# Substitutions in an antibody against a helix-turn-helix protein

The target is a helix-turn-helix domain-containing protein from Oscillospiraceae. The site is mostly helical, with some loop residues, and mixes charged and hydrophobic side chains.

Target sequence: MKFYEINGKRNLCGDRIREARQKRRLSQSDLCKLLQLRGIMVERDVISRMESGSRIVTDFEAVAIAEVLEVPVLWLLGKE

The binder is an antibody Fv. Its residues are marked HC (heavy chain) or LC (light chain) and numbered sequentially along each chain.

Starting design: VH: EVQLLESGGGLVQPGGSLRLSCAASGFTFSNYYMTWVRQAPGKGLEWVSSITMGGFSTYYADSVKGRFTISRDNSKNTLYLQMNSLRAEDTAVYYCAKEKGYYPSKNTEALWGRGTLVTVSS VL: DIQMTQSPSSLSASVGDRVTITCRASQSVFHLLNWYQQKPGKAPKLLIYAADRLESGVPSRFSGSGSGTDFTLTISSLQPEDFATYYCQQRIFPQLTFGQGTKLEIK

The two are predicted to dock like this:
């Protein structure tokens, strides 16, 4: 079974995660730590793969990322 | 023009209740986290409560948890703060704040309303 | 909770002076630190976000620096309109705690 890929990506939000993270002056490690405070137990290399589009971002993860980075969920998903 | 206008403040006895409103205009209200911040007379700023864009999550300072309820009606562009079991230390000017957007869009700058005074006197 | 401590609590300075206000967090807040200016009778205004990024419309004489627990707001050449109280605020959402404020008086 092929995992969900659209235009070679496994998520909709990777580029926008990177953009919003960099606007906040957060390293990938910083974002990882902030997500862990919310119970999203991911390592820094997972953040890197989310941003490159090579890893699925779950709806729980997308909502937590949007809250941490203070951006709209729809914007994060490229639907705004 | 981008505006936030608080209302509903006034004089109330300890143990009483008030509901504050914040009317938003000039921006897409549903795209922004909203926050209540208060300032007691002659004192500094104190974060009170925040609410996410869709209202899914609400957050409170420990000093008001269990007594205050933040809510929003995105169809009416209005933020609310229900304040119950009021105490003298809740006396303050209450500000409504639109949080800065950290993404490319129109009207992403932070904005605060003028405030509304709540006086709780025993 | 993350406590934010500002220093000094007040200061007096002359027009043209370089002014420095500091803010210390009880634990790391990364670069998630805002600075606000509040003039008497007015709502606060955002000056600096992400520790060192200038908000639109804010004069370039304002600058921020620092990361982690120690942060500084600097006014390079004080102007008469800079008389105000300044607040830092940490931004680890959702707890958005403020420092106690620094009152700047112009001599």
């Amino acid at each position: 079974m092929k995992f969900y890929e659209i235009n070679g990506k496994r998520n909709l939000c990777g580029d926008r995660i990177r953009e919003a993270r960099q606007k906040r002056r957060l390293s990938q490690s910083d974002l990882c730590k902030l997500l862990q405070l919310r119970g999203i137990m991911v390592e820094r290399d997972v953040i890197s793969r989310m941003e490159s589009g090579s890893r699925i971002v779950t709806d729980f993860e997308a909502v937590a990322i949007a809250e941490v980075l203070e951006v709209p969920v729809l914007w994060l998903l490229g639907k705004e | 023009e981008v505006q936030l206008l608080e209302s509903g403040g006034g004089l109330v006895q300890p143990g009483g209740s008030l509901r504050l409103s914040c009317a938003a205009s000039g921006f897409t209200f549903s795209n922004y986290y909203m926050t209540w911040v208060r300032q007691a007379p002659g004192k500094g700023l104190e974060w009170v409560s925040s609410i996410t864009m869709g209202g899914f999550s609400t957050y409170y300072a420990d000093s008001v948890k269990g007594r205050f309820t933040i809510s929003r009606d995105n169809s009416k562009n209005t933020l609310y703060l229900q304040m119950n079991s009021l105490r003298a230390e809740d006396t303050a000017v209450y500000y409504c704040a639109k949080e800065k957007g950290y993404y490319p869009s129109k009207n992403t700058e932070a904005l605060w309303g003028r405030g509304t005074l709540v006086t709780v006197s025993s | 909770d993350i406590q934010m401590t500002q220093s000094p609590s007040s200061l007096s300075a002359s027009v043209g002076d370089r002014v420095t206000i500091t803010c210390r967090a009880s634990q790391s807040v990364f670069h998630l630190l805002n600075w606000y200016q509040q003039k008497p009778g007015k709502a606060p205004k955002l000056l600096i976000y992400a520790a060192d990024r200038l908000e639109s419309g804010v004069p370039s004489r304002f600058s921020g620096s620092g990361s982690g627990t120690d942060f500084t707001l600097t006014i390079s050449s004080l102007q008469p309109e800079d008389f105000a109280t300044y607040y830092c605020q940490q931004r680890i959402f959702p707890q958005l705690t403020f420092g106690q404020g620094t009152k700047l008086e112009i001599k």

All structures and outcomes here are computed, not measured. Each design is built from and compared with the reference, the best design so far.

## Design 1: HC glutamate 99 to methionine

HC Glu99, in CDR-H3, lies near the similarly charged target Glu70. Is methionine bad news for predicted binding?

Prediction: No, it is neutral news, and the reference stays. Methionine makes no steady contact, so removing the apparent repulsion seems worth little.

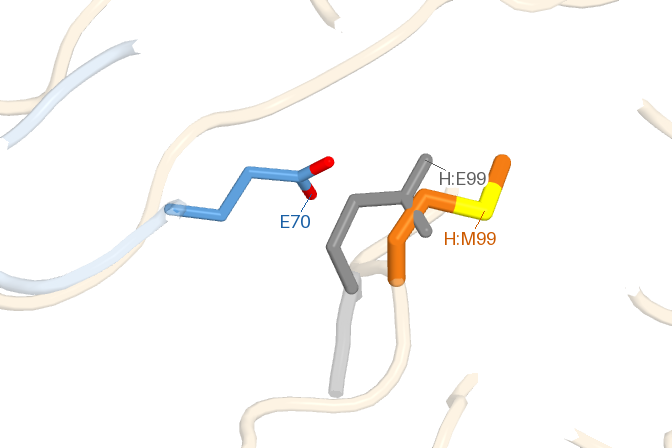
HC glutamate 99 (gray) to methionine (orange), with target Glu70 (blue). Each close-up shows one of several predicted models, with close polar atoms joined by dashes; the discussion ignores those that don't recur across predictions.

## Design 2: HC glutamate 99 to aspartate

What happens to modelled binding when the same acid near target Glu70 is shortened?

Prediction: Binding stays put, as does the reference. Aspartate remains near Glu70, again suggesting a tolerant position.

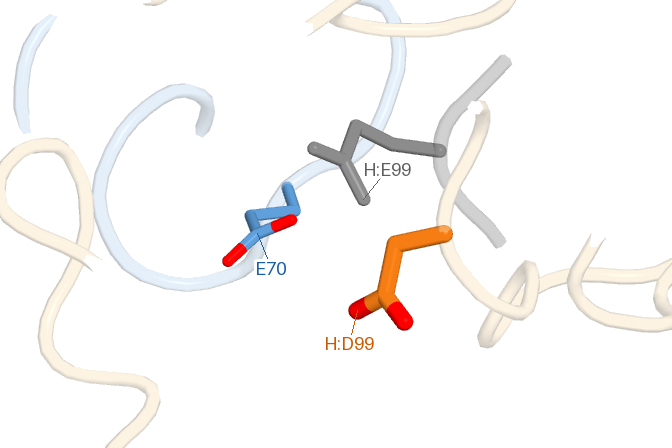
HC glutamate 99 to aspartate, with target Glu70.

## Design 3: HC proline 104 to asparagine

HC Pro104, in CDR-H3, rests against target Trp75. Does asparagine enhance predicted affinity?

Prediction: No, affinity is comparable, and the reference stands. A hydrogen bond to target Glu19 replaces the packing, possibly an even trade.

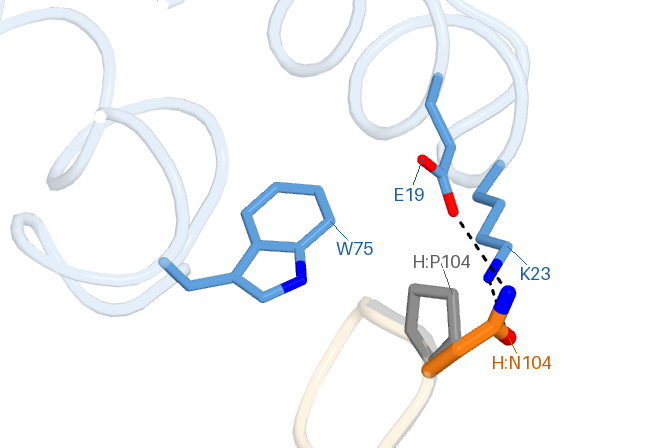
HC proline 104 to asparagine, with target Glu19, Lys23 and Trp75.

## Design 4: HC tyrosine 33 to lysine

HC Tyr33, in CDR-H1, touches target Glu67 and Glu70 and hydrogen-bonds to the backbone of Ala66 and Glu67. Is lysine expected to harm binding?

Prediction: No, it is likely neutral, and the reference stays. A salt bridge to target Glu70 may offset the loss of tyrosine's contacts and some LC contacts.

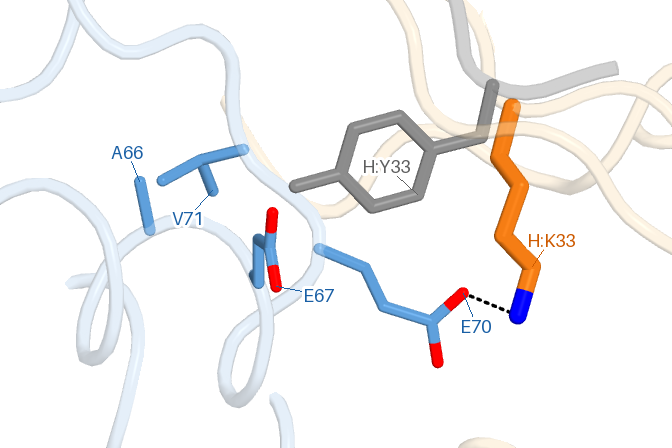
HC tyrosine 33 to lysine, with target Ala66, Glu67 and Glu70.

## Design 5: HC methionine 53 to valine

HC Met53, in CDR-H2, lies against target Val71 and Pro72. How would you characterise the computed outcome with valine?

Prediction: Improved binding, making this the reference. Valine keeps only Pro72. HC Tyr33 now touches target Val71 but loses its Glu67 backbone bond, and HC Tyr59 settles against target Glu67. The smaller side chain may let its neighbours fit better.

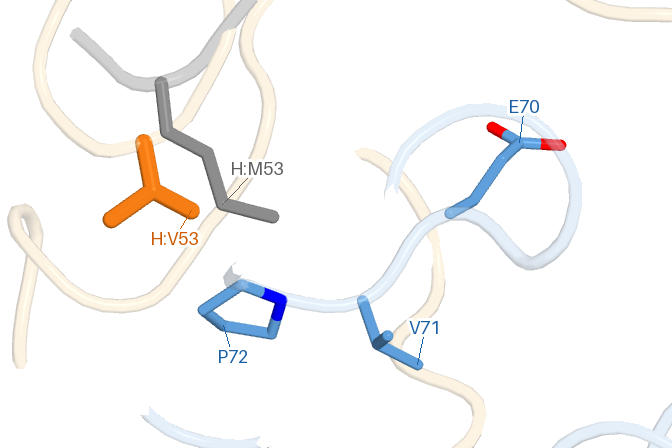
HC methionine 53 to valine, with target Val71 and Pro72.

## Design 6: HC tyrosine 102 to leucine; LC phenylalanine 30 to lysine, alanine 50 to glutamine, arginine 91 to histidine

HC Tyr102 touches target Arg24, and LC Phe30 covers target Leu26, Asp30, Lys33 and Leu34. LC Ala50 meets target Arg25, while LC Arg91 pairs with target Glu70. Is this variant predicted to hold on more tightly?

Prediction: Seemingly not; its grip loosens greatly, and the reference stays. No reliable binding arrangement emerges, and no single substitution can be blamed.

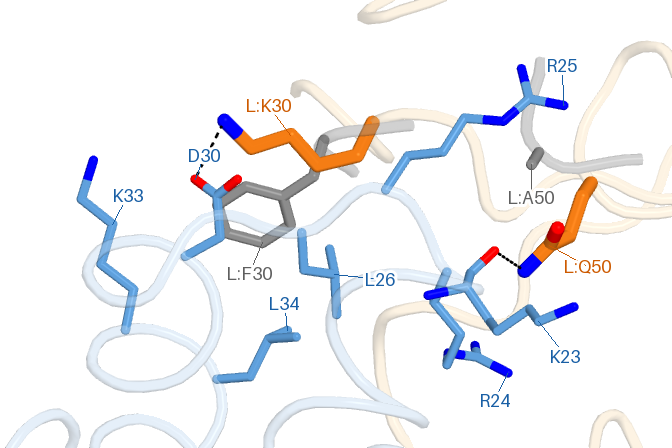
LC phenylalanine 30 to lysine and alanine 50 to glutamine, with target Arg25, Leu26, Asp30 and Lys33.

## Design 7: HC tyrosine 33 to histidine, phenylalanine 56 to arginine; LC isoleucine 92 to tryptophan, phenylalanine 93 to tyrosine

HC Tyr33 contacts target Ala66, Glu70 and Val71, and HC Phe56 meets target Val63. In CDR-L3, LC Ile92 touches target Leu34, and LC Phe93 contacts target Arg38, Glu67 and Glu70. Are these substitutions bad news for predicted binding?

Prediction: No, good news: binding rises, and all four enter the reference. Histidine touches Glu67 and Glu70 and bonds to the Glu67 backbone, arginine keeps Val63, and tyrosine has no steady contact. Tryptophan spreads across target Asp30, Lys33, Leu34 and Leu37. That coverage may help, though this design cannot assign credit.

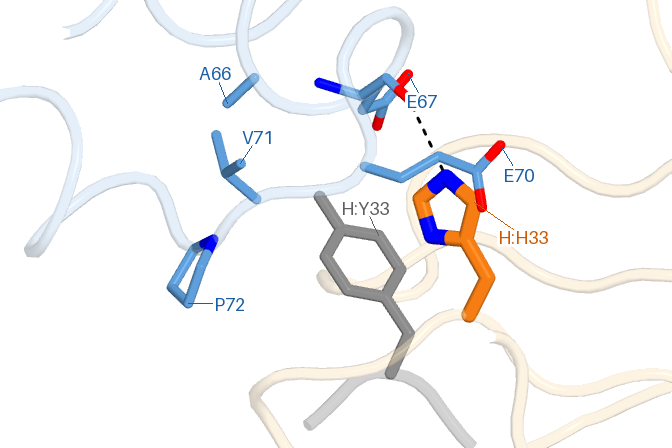
HC tyrosine 33 to histidine, with target Ala66, Glu67, Glu70 and Val71.

## Design 8: HC threonine 52 to phenylalanine, serine 57 to arginine, tyrosine 102 to histidine, tyrosine 103 to leucine

HC Thr52 and Ser57 hydrogen-bond to target Glu67. HC Tyr102 contacts target Lys23, Arg24 and Glu70, and HC Tyr103 covers target Val71, Pro72 and Trp75. What happens to modelled binding?

Prediction: Binding stays put, and the reference holds. Phenylalanine touches target Arg38 and Glu67, arginine forms a salt bridge with Glu67, histidine adds a hydrogen bond to Glu70, and leucine loses Pro72. Gains and losses may cancel.

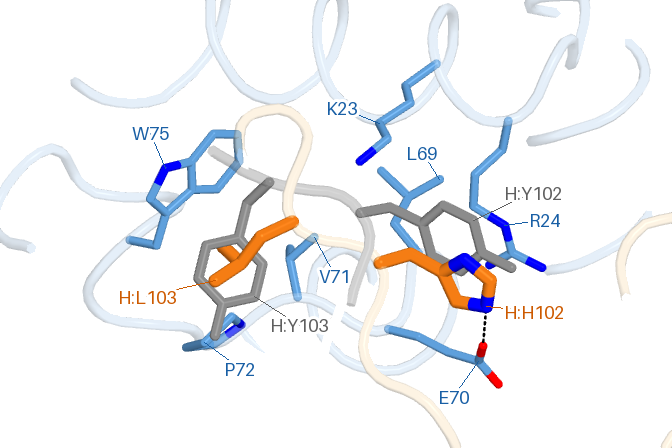
HC tyrosine 102 to histidine and tyrosine 103 to leucine, with target Arg24, Glu70 and Trp75.

## Design 9: LC leucine 32 to methionine

LC Leu32, in CDR-L1, sits against target Leu26. Does methionine enhance predicted affinity?

Prediction: No, affinity is greatly diminished, and the reference stays. Methionine touches target Leu34 instead, which alone does not explain the drop. Leucine's compact, branched shape may fit better.

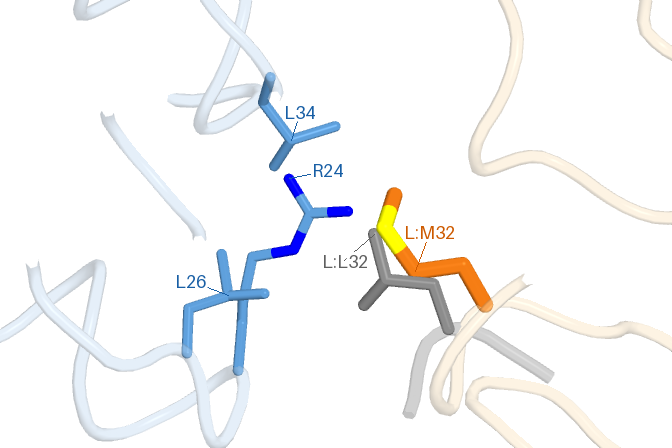
LC leucine 32 to methionine, with target Leu26 and Leu34.

## Design 10: HC asparagine 31 to tryptophan

HC Asn31, in CDR-H1, touches target Pro72. Is tryptophan expected to harm binding?

Prediction: Yes, it is likely very harmful, so the reference stands. Tryptophan keeps Pro72 and adds target Glu80. These contacts leave the loss unexplained, though its bulk may be hard to accommodate.

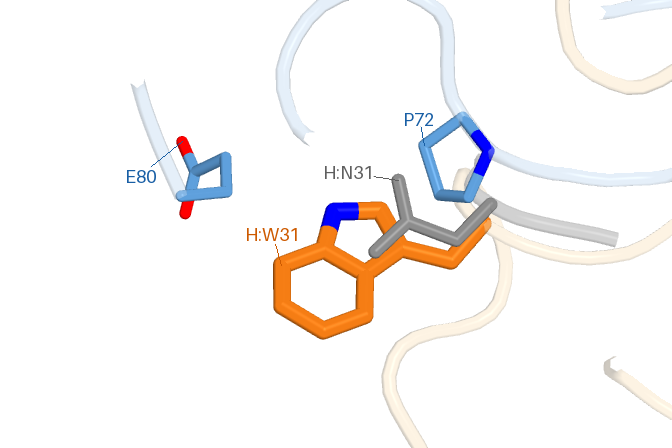
HC asparagine 31 to tryptophan, with target Pro72 and Glu80.

## Design 11: LC phenylalanine 30 to leucine

LC Phe30, in CDR-L1, now only grazes target Asp30 and Lys33. How would you characterise the computed outcome with leucine?

Prediction: Improved binding, giving a new reference. Leucine rests on Asp30, LC Leu32 shifts from target Leu26 to Leu34, and LC His31 trades a hydrogen bond with target Arg25 for one with the Arg24 backbone. A smaller side chain may let the loop settle.

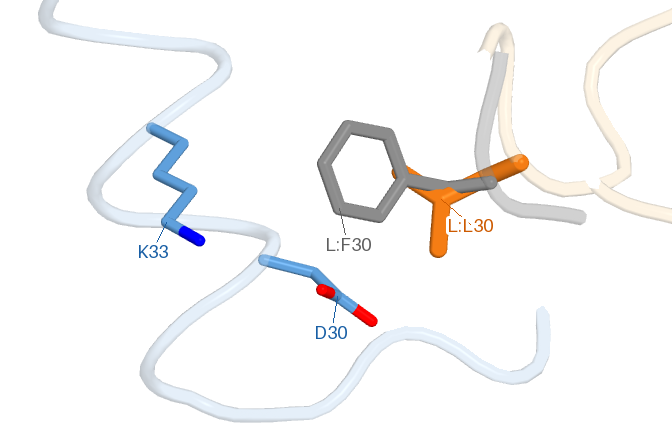
LC phenylalanine 30 to leucine, with target Asp30 and Lys33.

## Design 12: LC aspartate 52 to glycine

LC Asp52, in CDR-L2, forms a salt bridge with target Arg25. Is the glycine variant predicted to hold on more tightly?

Prediction: Seemingly not; its grip loosens sharply, and the reference remains. The antibody cannot be placed with confidence. Losing the charge pair is a plausible cause, as is glycine's flexibility.

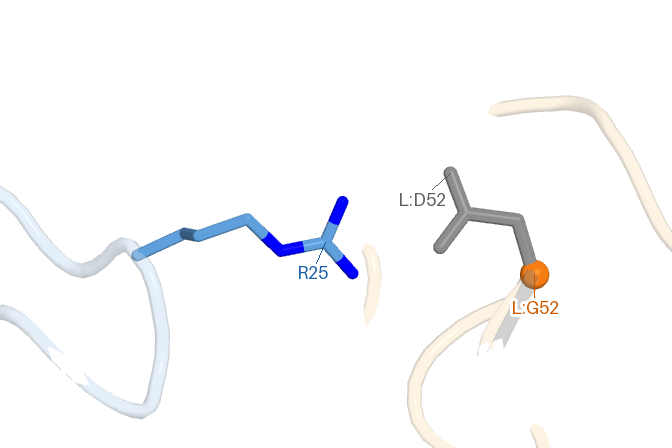
LC aspartate 52 to glycine, laid onto the reference pose, with target Arg25.

## Design 13: LC histidine 31 to isoleucine

LC His31, in CDR-L1, touches target Arg25 and hydrogen-bonds to the Arg24 backbone. Is isoleucine bad news for predicted binding?

Prediction: Yes, binding suffers, and the reference stays. Isoleucine still touches Arg25, but its side chain cannot hydrogen-bond, which probably explains the decline.

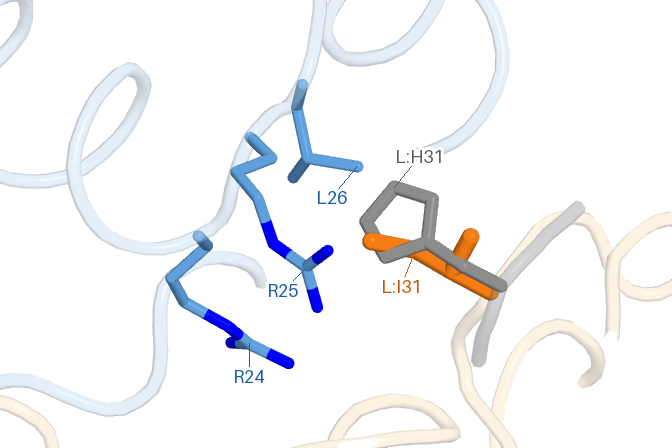
LC histidine 31 to isoleucine, with target Arg24 and Arg25.

## Design 14: HC glycine 101 to aspartate, tyrosine 102 to threonine; LC leucine 32 to lysine, tryptophan 92 to phenylalanine

HC Gly101 brushes target Glu70, and HC Tyr102 contacts target Arg24 and Glu70. LC Leu32 touches target Leu34, while LC Trp92 contacts target Lys33, Leu34, Leu37 and Arg38. What happens to modelled binding?

Prediction: Binding decreases steeply, and the reference holds. Aspartate touches target Pro72, while threonine and phenylalanine keep their predecessors' partners. Lysine pairs with target Glu70 but brings positive charge near Arg24. Design 9 makes it a suspect, although its effect is not isolated.

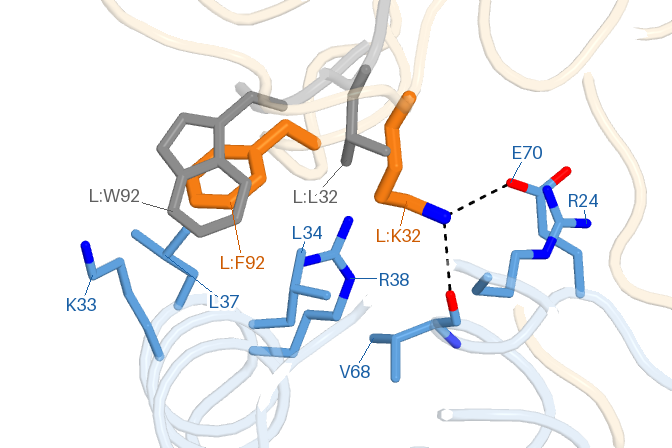
LC tryptophan 92 to phenylalanine and leucine 32 to lysine, with target Arg24, Leu34, Leu37 and Glu70.

## Design 15: LC arginine 91 to lysine

LC Arg91, in CDR-L3, forms a salt bridge with target Glu70. Does lysine enhance predicted affinity?

Prediction: No, affinity is comparable, and the reference stays. The bridge persists, suggesting that either positive side chain serves.

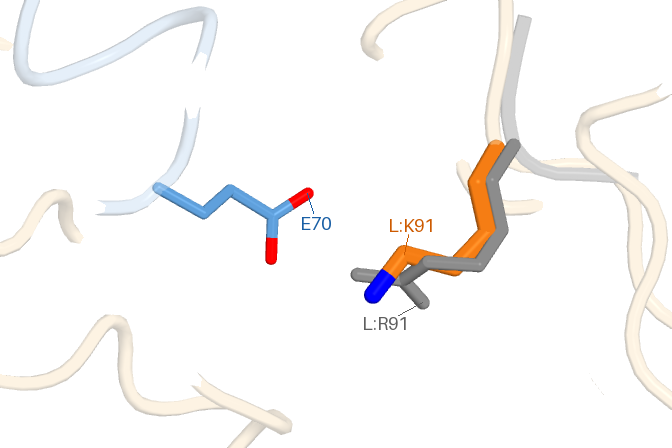
LC arginine 91 to lysine, with target Glu70.

## Design 16: LC tryptophan 92 to isoleucine

LC Trp92 covers target Lys33, Leu34 and Leu37, and its backbone bonds to target Arg38. Is restoring isoleucine expected to harm binding?

Prediction: Yes, it is likely harmful, so the reference keeps tryptophan. Isoleucine has the same partners, so these do not explain the loss; the broad ring may bury more surface.

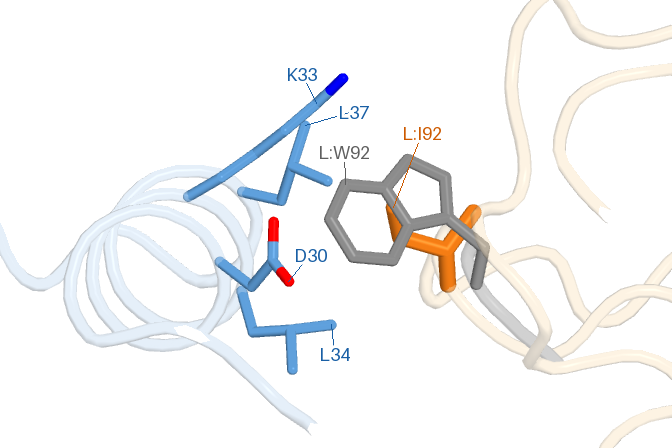
LC tryptophan 92 to isoleucine, with target Lys33, Leu34 and Leu37.

## What the target wants from a binder

Design 11 is the overall best, with predicted binding far better than the start. It carries HC His33, Val53 and Arg56 with LC Leu30, Trp92 and Tyr93.

Final design: VH: EVQLLESGGGLVQPGGSLRLSCAASGFTFSNYHMTWVRQAPGKGLEWVSSITVGGRSTYYADSVKGRFTISRDNSKNTLYLQMNSLRAEDTAVYYCAKEKGYYPSKNTEALWGRGTLVTVSS VL: DIQMTQSPSSLSASVGDRVTITCRASQSVLHLLNWYQQKPGKAPKLLIYAADRLESGVPSRFSGSGSGTDFTLTISSLQPEDFATYYCQQRWYPQLTFGQGTKLEIK

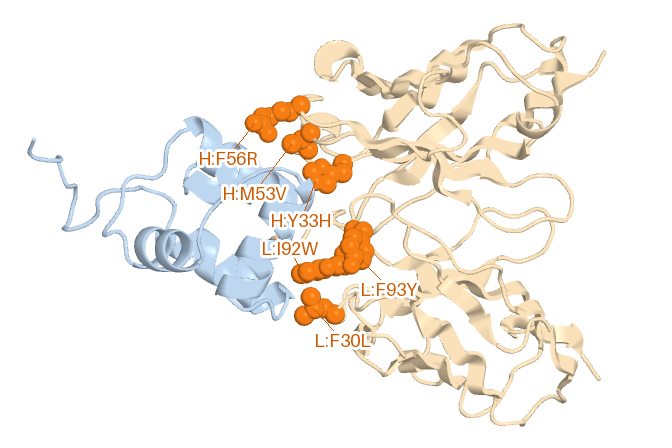
The final complex, with the target pale blue, the binder pale orange and substituted side chains as orange spheres.

Along the target helix from Asp30 to Leu37, the predictions favor tryptophan at LC 92 and leucines at LC 30 and 32. Around target Arg24 and Arg25, they favor a hydrogen-bonding side chain at LC 31 and an acid at LC 52.

In the modelled complex, target Glu67 and Glu70 meet polar HC His33, Thr52 and Tyr102, plus positive charges at HC 56 and LC 91. HC Tyr103 covers target Val71, Pro72 and Trp75. Nearby, the predictions favor valine over methionine at HC 53 and tolerate the substitutions tried at HC 99 and 104.

They disfavor tryptophan at HC 31, methionine at LC 32, glycine at LC 52, and isoleucine at LC 31 or 92.